# A nanobody at the surface of a helix-turn-helix protein

The target is an HTH cro/C1-type domain-containing protein from Salinarimonas, possibly just one domain of it.

Target: MTLKELLGSNVRAARNARGWSQALLAEKAGMAVNSVGRMERGEMGLSFKRIDAVANALDVEPAALFAVEPPVTPTPEKARLLHRIQVLLHRMSEEELLRLMRVVKAVET

Starting nanobody: QVQLQESGGGLVQPGGSLRLSCAASGRISSNAAASWFRQAPGKEREFVAVAPGKGGIKFYADSVQGRFTVSRDDAKNTVYLQMNSLKPEDTAVYYCAIARRSVLGLLSSYWGQGTQVTVSS

In silico complex, binder last:
Amino acid sequence: MTLKELLGSNVRAARNARGWSQALLAEKAGMAVNSVGRMERGEMGLSFKRIDAVANALDVEPAALFAVEPPVTPTPEKARLLHRIQVLLHRMSEEELLRLMRVVKAVET
Amino acid sequence: QVQLQESGGGLVQPGGSLRLSCAASGRISSNAAASWFRQAPGKEREFVAVAPGKGGIKFYADSVQGRFTVSRDDAKNTVYLQMNSLKPEDTAVYYCAIARRSVLGLLSSYWGQGTQVTVSS
């Protein structure tokens, strides 16, 4: 796997986690839709200006786009479930989220 | 909340070596990626290197491939960047970052404050 492919995988994962289409990400990042698709497939050059624009659109730090790829890309069903969980999380208070974070950490370890 | 502190920067002659360290205030998860970025005056910040979690393949920017080595010591909660054959073009503030991709697909990261590296005769 190349660095472009690592970055593209993370962009796709973050976009899917938000339930966004490639077109919506493109709009928020000021990019053409086909450019988002190429980036996600690792077919596009890595200018930091472009990386920064995508990170800002996804509301993450640019360093986050270089995270370790998970063992498996989510199936469509898993991606849909993850999206529904994200919607629920947005409704939670900070106190509820802190409690949830402790539970999630316990499950991940 | 994990905090990152870089050290080991300084002034070095071309061809010289430096070892940067990045100390984390807490445990670095085995599935977190450790990375280095740099920013020279008047230039965009750029990717330098990433050490994915335990056993993962490391990646380097083309400009540093073969000269720089990223490593991590999870027992000491520390990330390293060994920089050899340094060139004036490597002059920059170097930042370390820790990034995670959760089981839920959520991305998160922490960013250090940076350490200055100056390569000059």

Numbering runs sequentially along each chain, without an antibody scheme. All structures and binding changes here are computed, not measured.

The starting binder rests framework residues F37 and F47 against target F66. In CDR3, R101 hydrogen-bonds to target S9 and N10, while A99 and L107 lie against target A64. Each design is compared with the running best, and edits always refer to the binder.

## CDR3 beside target A64

Q: Would dropping L107Y from the panel mean missing a better binder?

A: No, predicted binding declines. Leucine sat against target N10, A14, A64 and L65, and the tyrosine variant cannot be placed reliably. The ring may not fit this arrangement.

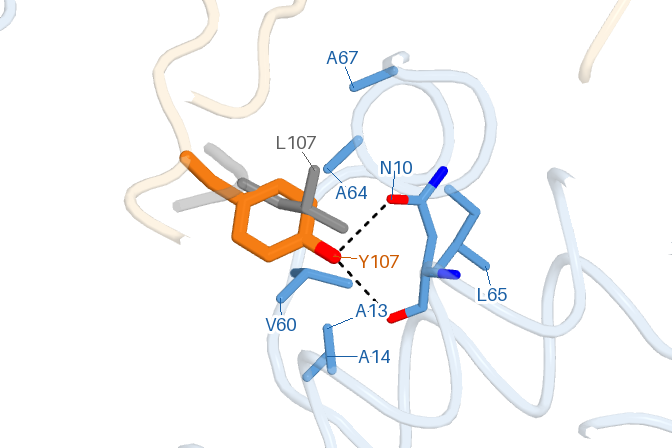
L107Y near target N10, A14 and A64, with the old side chain gray, the new one orange and target residues blue. In every panel, a dashed line is a polar contact in that particular model; the text counts only contacts that most of the models share.

Q: Does A99F+L106Y+L107Y retain less affinity than the running best?

A: No, it is predicted to hold far more, and becomes the running best. The pose shifts. Where alanine touched target A64 and A67, F99 covers E61, A63 and A64. Y107 hydrogen-bonds to target N10 and meets V60 and A64, while Y106 has no lasting contact. Binder N31 gains a backbone hydrogen bond with target V68, though F37 leaves target F48 and F66. Y107 failed alone, so its value seems to depend on the accompanying edits.

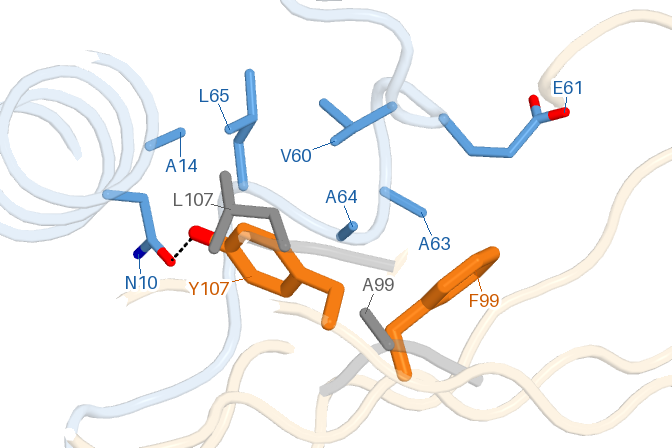
A99F and L107Y beside target N10, V60, E61, A63 and A64.

## The CDRs around target A63 to V68

Q: Does S35Y+I57V+Y106A strengthen the binder's hold?

A: No, modelled binding gets much weaker, and the pose is uncertain. S35 only grazed target A63, and I57 target L3. Tyrosine at 35 might crowd the interface, but it is not tested alone.

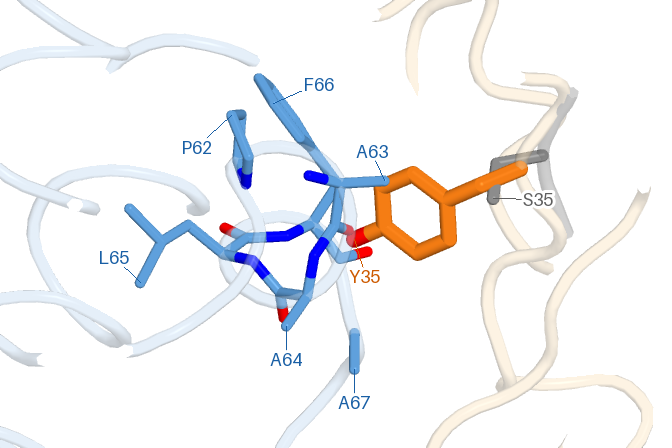
S35Y laid onto the earlier pose, near target A63 and F66.

Q: What does N31L+S35Y+L104N do to affinity?

A: Predicted affinity falls sharply, with no dependable placement. N31 bonded to target V68 through its backbone, which leucine could also do, and L104 scarcely reached target A17. The recurring S35Y is a suspect, though unproven.

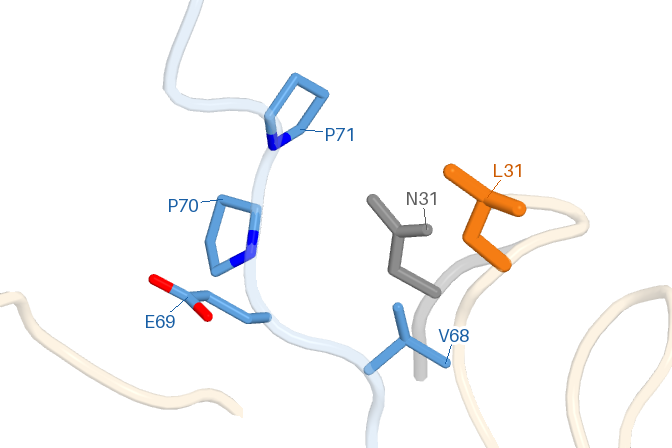
N31L laid onto the earlier pose, near target V68 and P70.

Q: Say we build in V50N+G105N+Y106Q. Gain, loss or no real change?

A: A large predicted loss, with no settled pose. V50 lay against target A63 and F66, a nonpolar patch that probably suits an amide poorly. Replacing G105, close to target A13, A14 and A17, could also contribute.

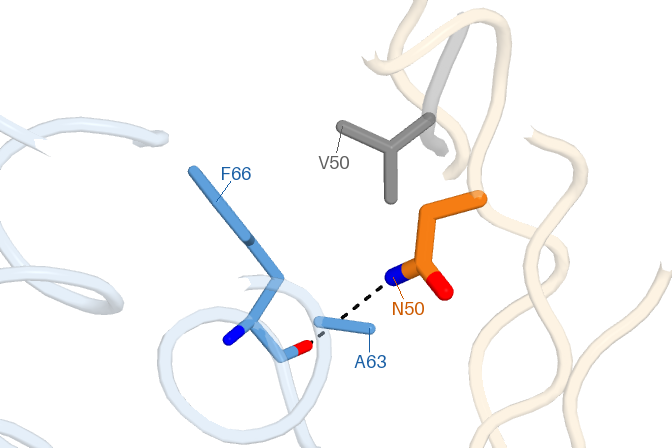
V50N beside target A63 and F66.

## CDR3 along the target's N10 helix

Q: If I introduce R101N, does binding go down?

A: Yes, it drops steeply in the prediction, and the pose becomes unreliable. Arginine hydrogen-bonded to target S9, touched N10 and formed a salt bridge with E69. Asparagine is neutral and probably too short to span them.

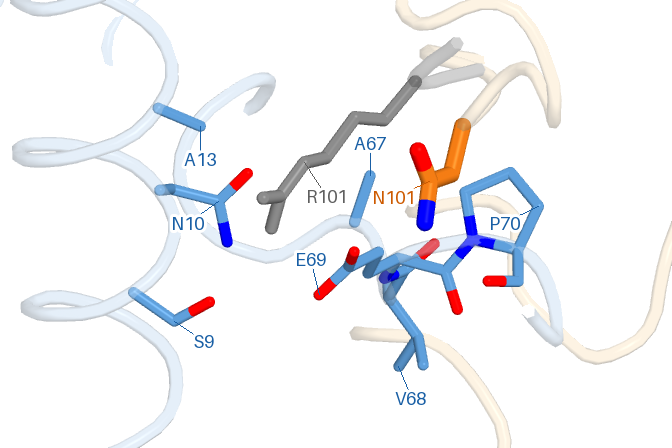
R101N laid onto the earlier pose, among target S9, N10 and E69.

Q: Would skipping L104G mean missing a better binder?

A: Yes, it is predicted to bind better and becomes the running best. Leucine only brushed target A17, and glycine brushes A13 and A17. Binder R101 gains a hydrogen bond to target N10 and contact with V68, while V103 leaves target P70. Glycine's flexibility may let the loop settle better.

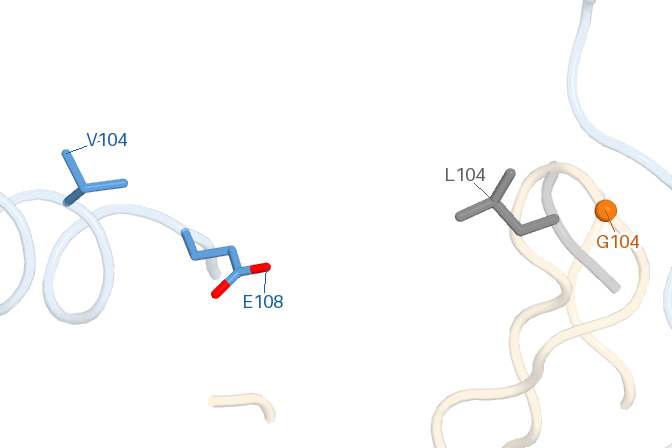
L104G with target V104 and E108.

Q: Does R101Q+G105R+Y107W retain less affinity?

A: Yes, far less by prediction, and its position is unresolved. The edits remove both side chains that hydrogen-bonded to target N10 and add bulk beside target A13, A14 and A17. Any of these could be responsible.

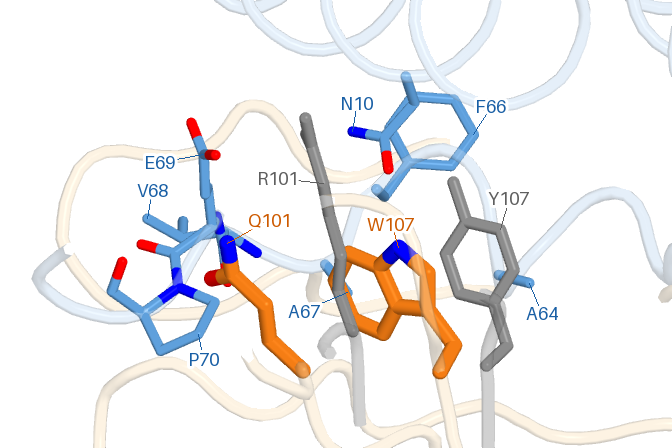
R101Q and Y107W laid onto the earlier pose, near target N10, A64 and E69.

Q: Does N31F+G105N+Y106F tighten binding?

A: No, computed binding weakens greatly, and the pose shifts. F31 keeps the backbone bond to target V68 and adds contact with P70 and P71. However, positions 105 and 106 lose touch with target A17, and binder R101 rests less against target N10. The added contacts apparently cannot compensate.

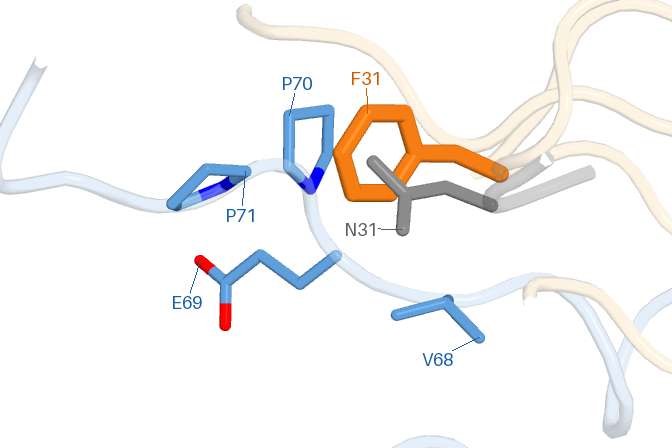
N31F beside target V68, P70 and P71.

## CDR2 and the neighbouring loops

Q: How does S35P+F59I+Y107Q affect affinity?

A: Expected affinity decreases greatly, with no trustworthy pose. F59 nestled among target L46, F48, I51 and F66, which the smaller isoleucine may cover less well. Proline could also distort the binder's strand, and glutamine removes the ring lying against target V60 and A64.

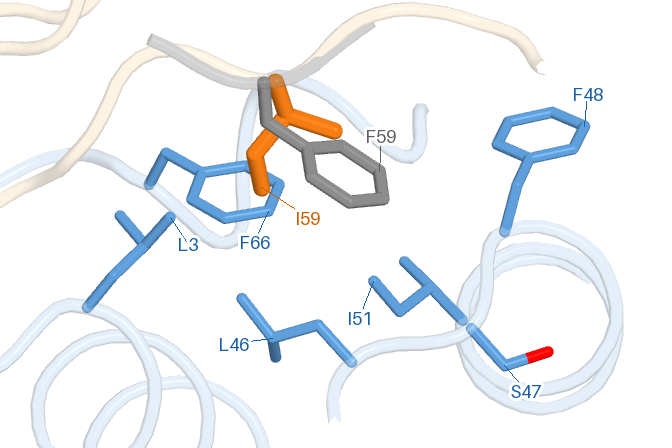
F59I laid onto the earlier pose, among target L46, F48, I51 and F66.

Q: Suppose we make K54R+I57N+R100E. Gain, loss or neither?

A: A predicted gain, and the new running best. R54 touches target V68 as lysine did, position 57 still grazes target L3, and position 100 has no stable contact either way. These contacts do not explain the improvement.

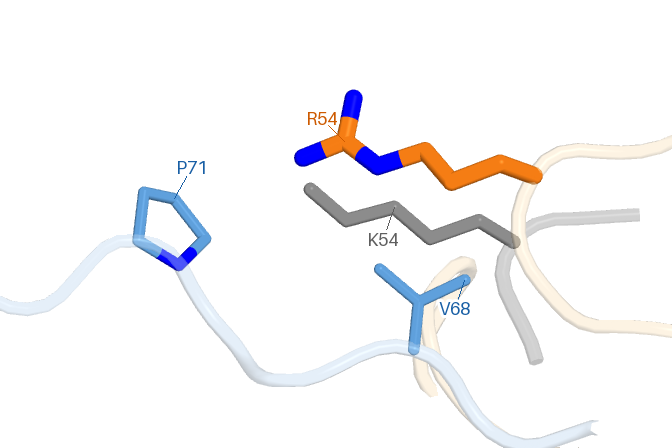
K54R near target V68 and P71.

## CDR3 between target A17 and E69

Q: If I add F99V+V103Y+Y107I, does binding go down?

A: Yes, predicted binding plunges, leaving the pose in doubt. Both rings covering target A64 give way to smaller branched side chains, and isoleucine cannot replace the hydroxyl bond to target N10. Added bulk at 103, near target E69, may matter too.

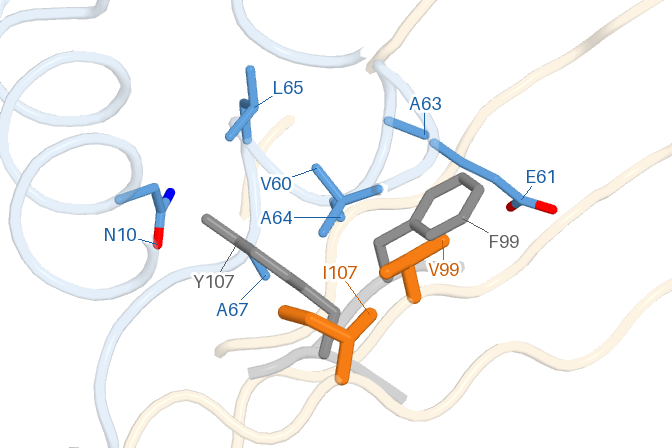
F99V and Y107I around target N10, E61 and A64.

Q: Would leaving out R101G cost us a better binder?

A: No, modelled binding declines severely, with no clear placement. Glycine has no side chain to link target S9 and N10 with V68 and E69. As with asparagine, lost reach and charge are plausible causes.

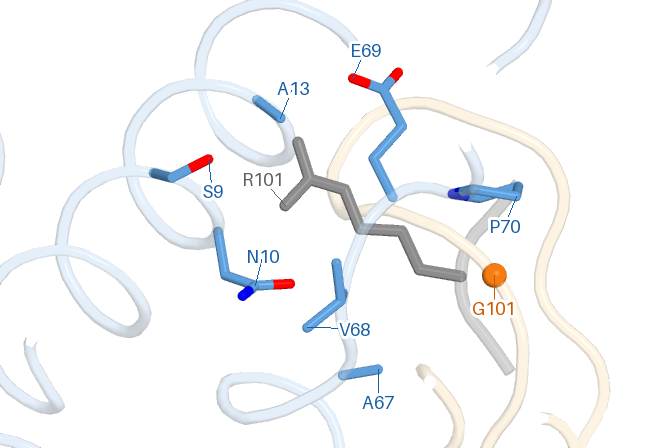
R101G laid onto the earlier pose, near target S9, N10, V68 and E69.

Q: Does R101S+G105T+Y106F keep less affinity than the running best?

A: Yes, much less is predicted, and the pose is uncertain. By now Y106 hydrogen-bonds to the backbone of target A17, and phenylalanine lacks the hydroxyl for that. Threonine may crowd the same helix, though losing R101 could alone be enough.

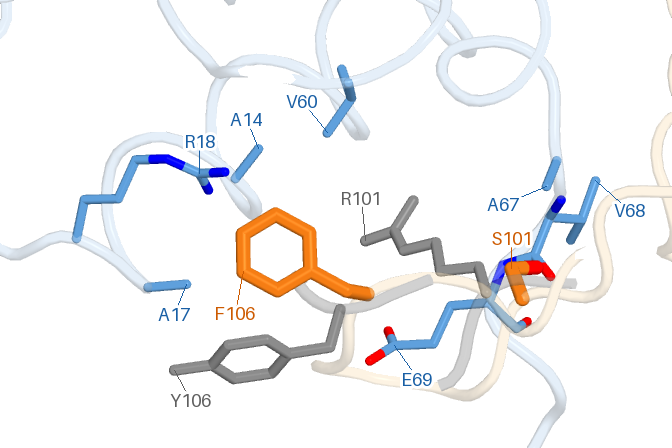
R101S and Y106F laid onto the earlier pose, near target A17, V68 and E69.

Q: Does S35T+N57M+Y106N strengthen binding?

A: No, computed binding is far weaker. T35 meets target A63 more fully, but binder F47 and V50 lose that residue, and F37 leaves target E61. M57 still only skims target L3. N106, probably too short, gives up both the bond and the contact with target A17.

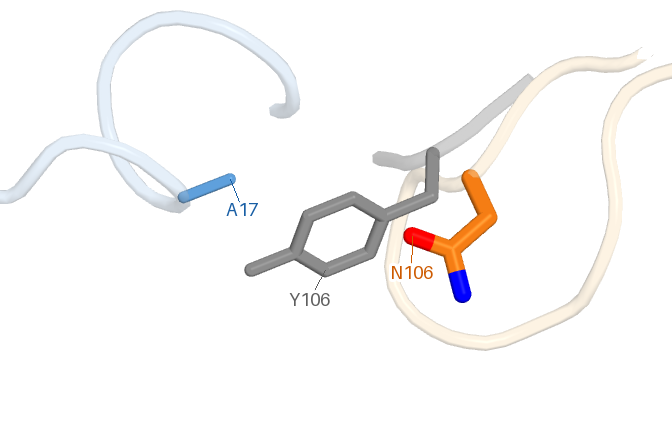
Y106N beside target A17.

## The flanks at target L3 and V60

Q: What is the effect of P52L on affinity?

A: Predicted affinity decreases sharply, and the binder cannot be placed with confidence. Proline rested against target L3. Leucine is also nonpolar, so the trouble may be its bulk or the loss of proline's restraint on CDR2.

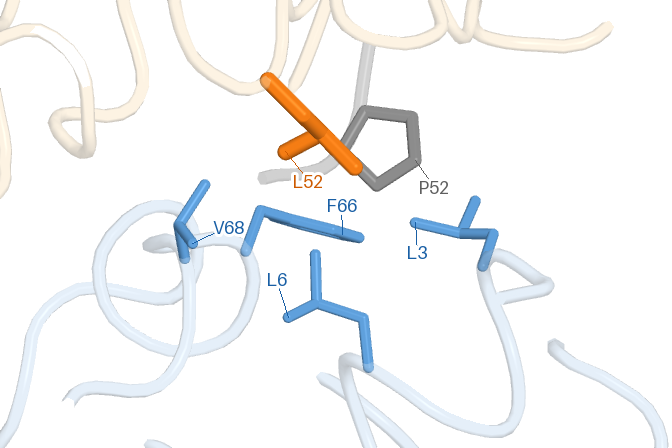
P52L near target L3, L6 and F66.

Q: Say we engineer in Y107L. Gain, loss or no change?

A: A large predicted loss. Leucine keeps target A64 but loses V60 and the hydrogen bond to N10, and binder Y106 detaches from target A17. New contacts, including binder A61 and D62 with target F48, do not make up for it. Tyrosine failed in the starting design, yet here it appears to brace CDR3.

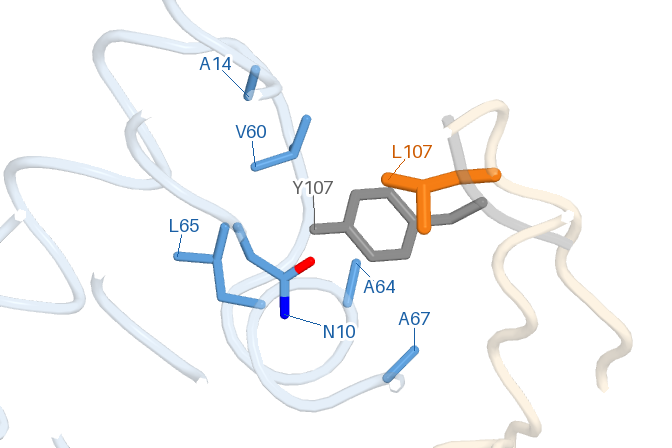
Y107L near target N10, V60 and A64.

Q: If I introduce R54K+E100W+Y107E, does binding drop?

A: Yes, heavily in the prediction, with no convincing pose. R54 touched target V68, while E100 had no regular partner. Glutamate at 107 puts a charge where a ring met nonpolar target V60 and A64, a likely but unisolated cause.

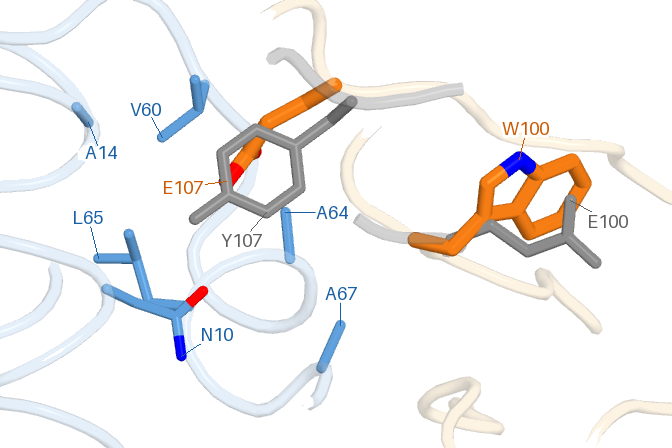
Y107E and E100W laid onto the earlier pose, with target N10, V60 and A64.

## The assembled interface

The overall best carries K54R+I57N+A99F+R100E+L104G+L106Y+L107Y. It is predicted to bind far better than the start, with a confidently modelled interface.

Final nanobody: QVQLQESGGGLVQPGGSLRLSCAASGRISSNAAASWFRQAPGKEREFVAVAPGRGGNKFYADSVQGRFTVSRDDAKNTVYLQMNSLKPEDTAVYYCAIFERSVGGYYSSYWGQGTQVTVSS

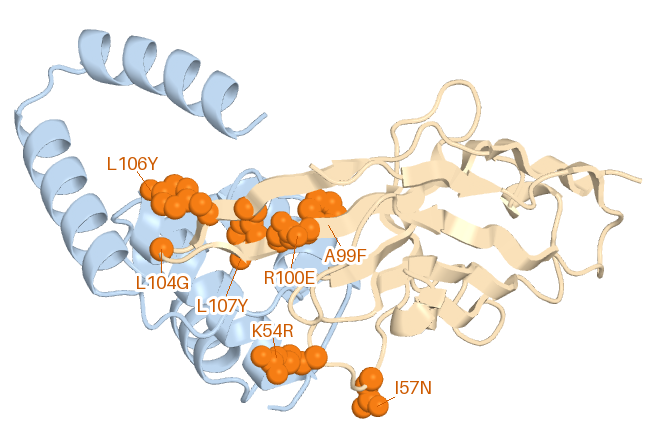
The final complex, with the target pale blue, the binder pale orange and side chains changed from the start as orange spheres.

## What this target wants

The predictions favor a long, positive arginine at binder position 101, joining target S9 and N10 to V68 and E69. They favor tyrosine at 107, for its bond to target N10 and its ring over V60 and A64, but only in the setting that includes F99 and Y106. Proline suits 52, and glycine does better than leucine at 104.

Other preferences rest on combined edits and are less certain: aromatic F99 over target A63 and A64, Y106 reaching target A17, and nonpolar V50 and F59 around target F66. Binder N31 and G53 add backbone bonds to target V68 and F66.

The predictions argue against shortening R101 or putting leucine at 52 and, in this setting, at 107. Every design that replaced S35 or G105 also fared badly, although always alongside other edits, so keeping both small and unchanged is the cautious choice.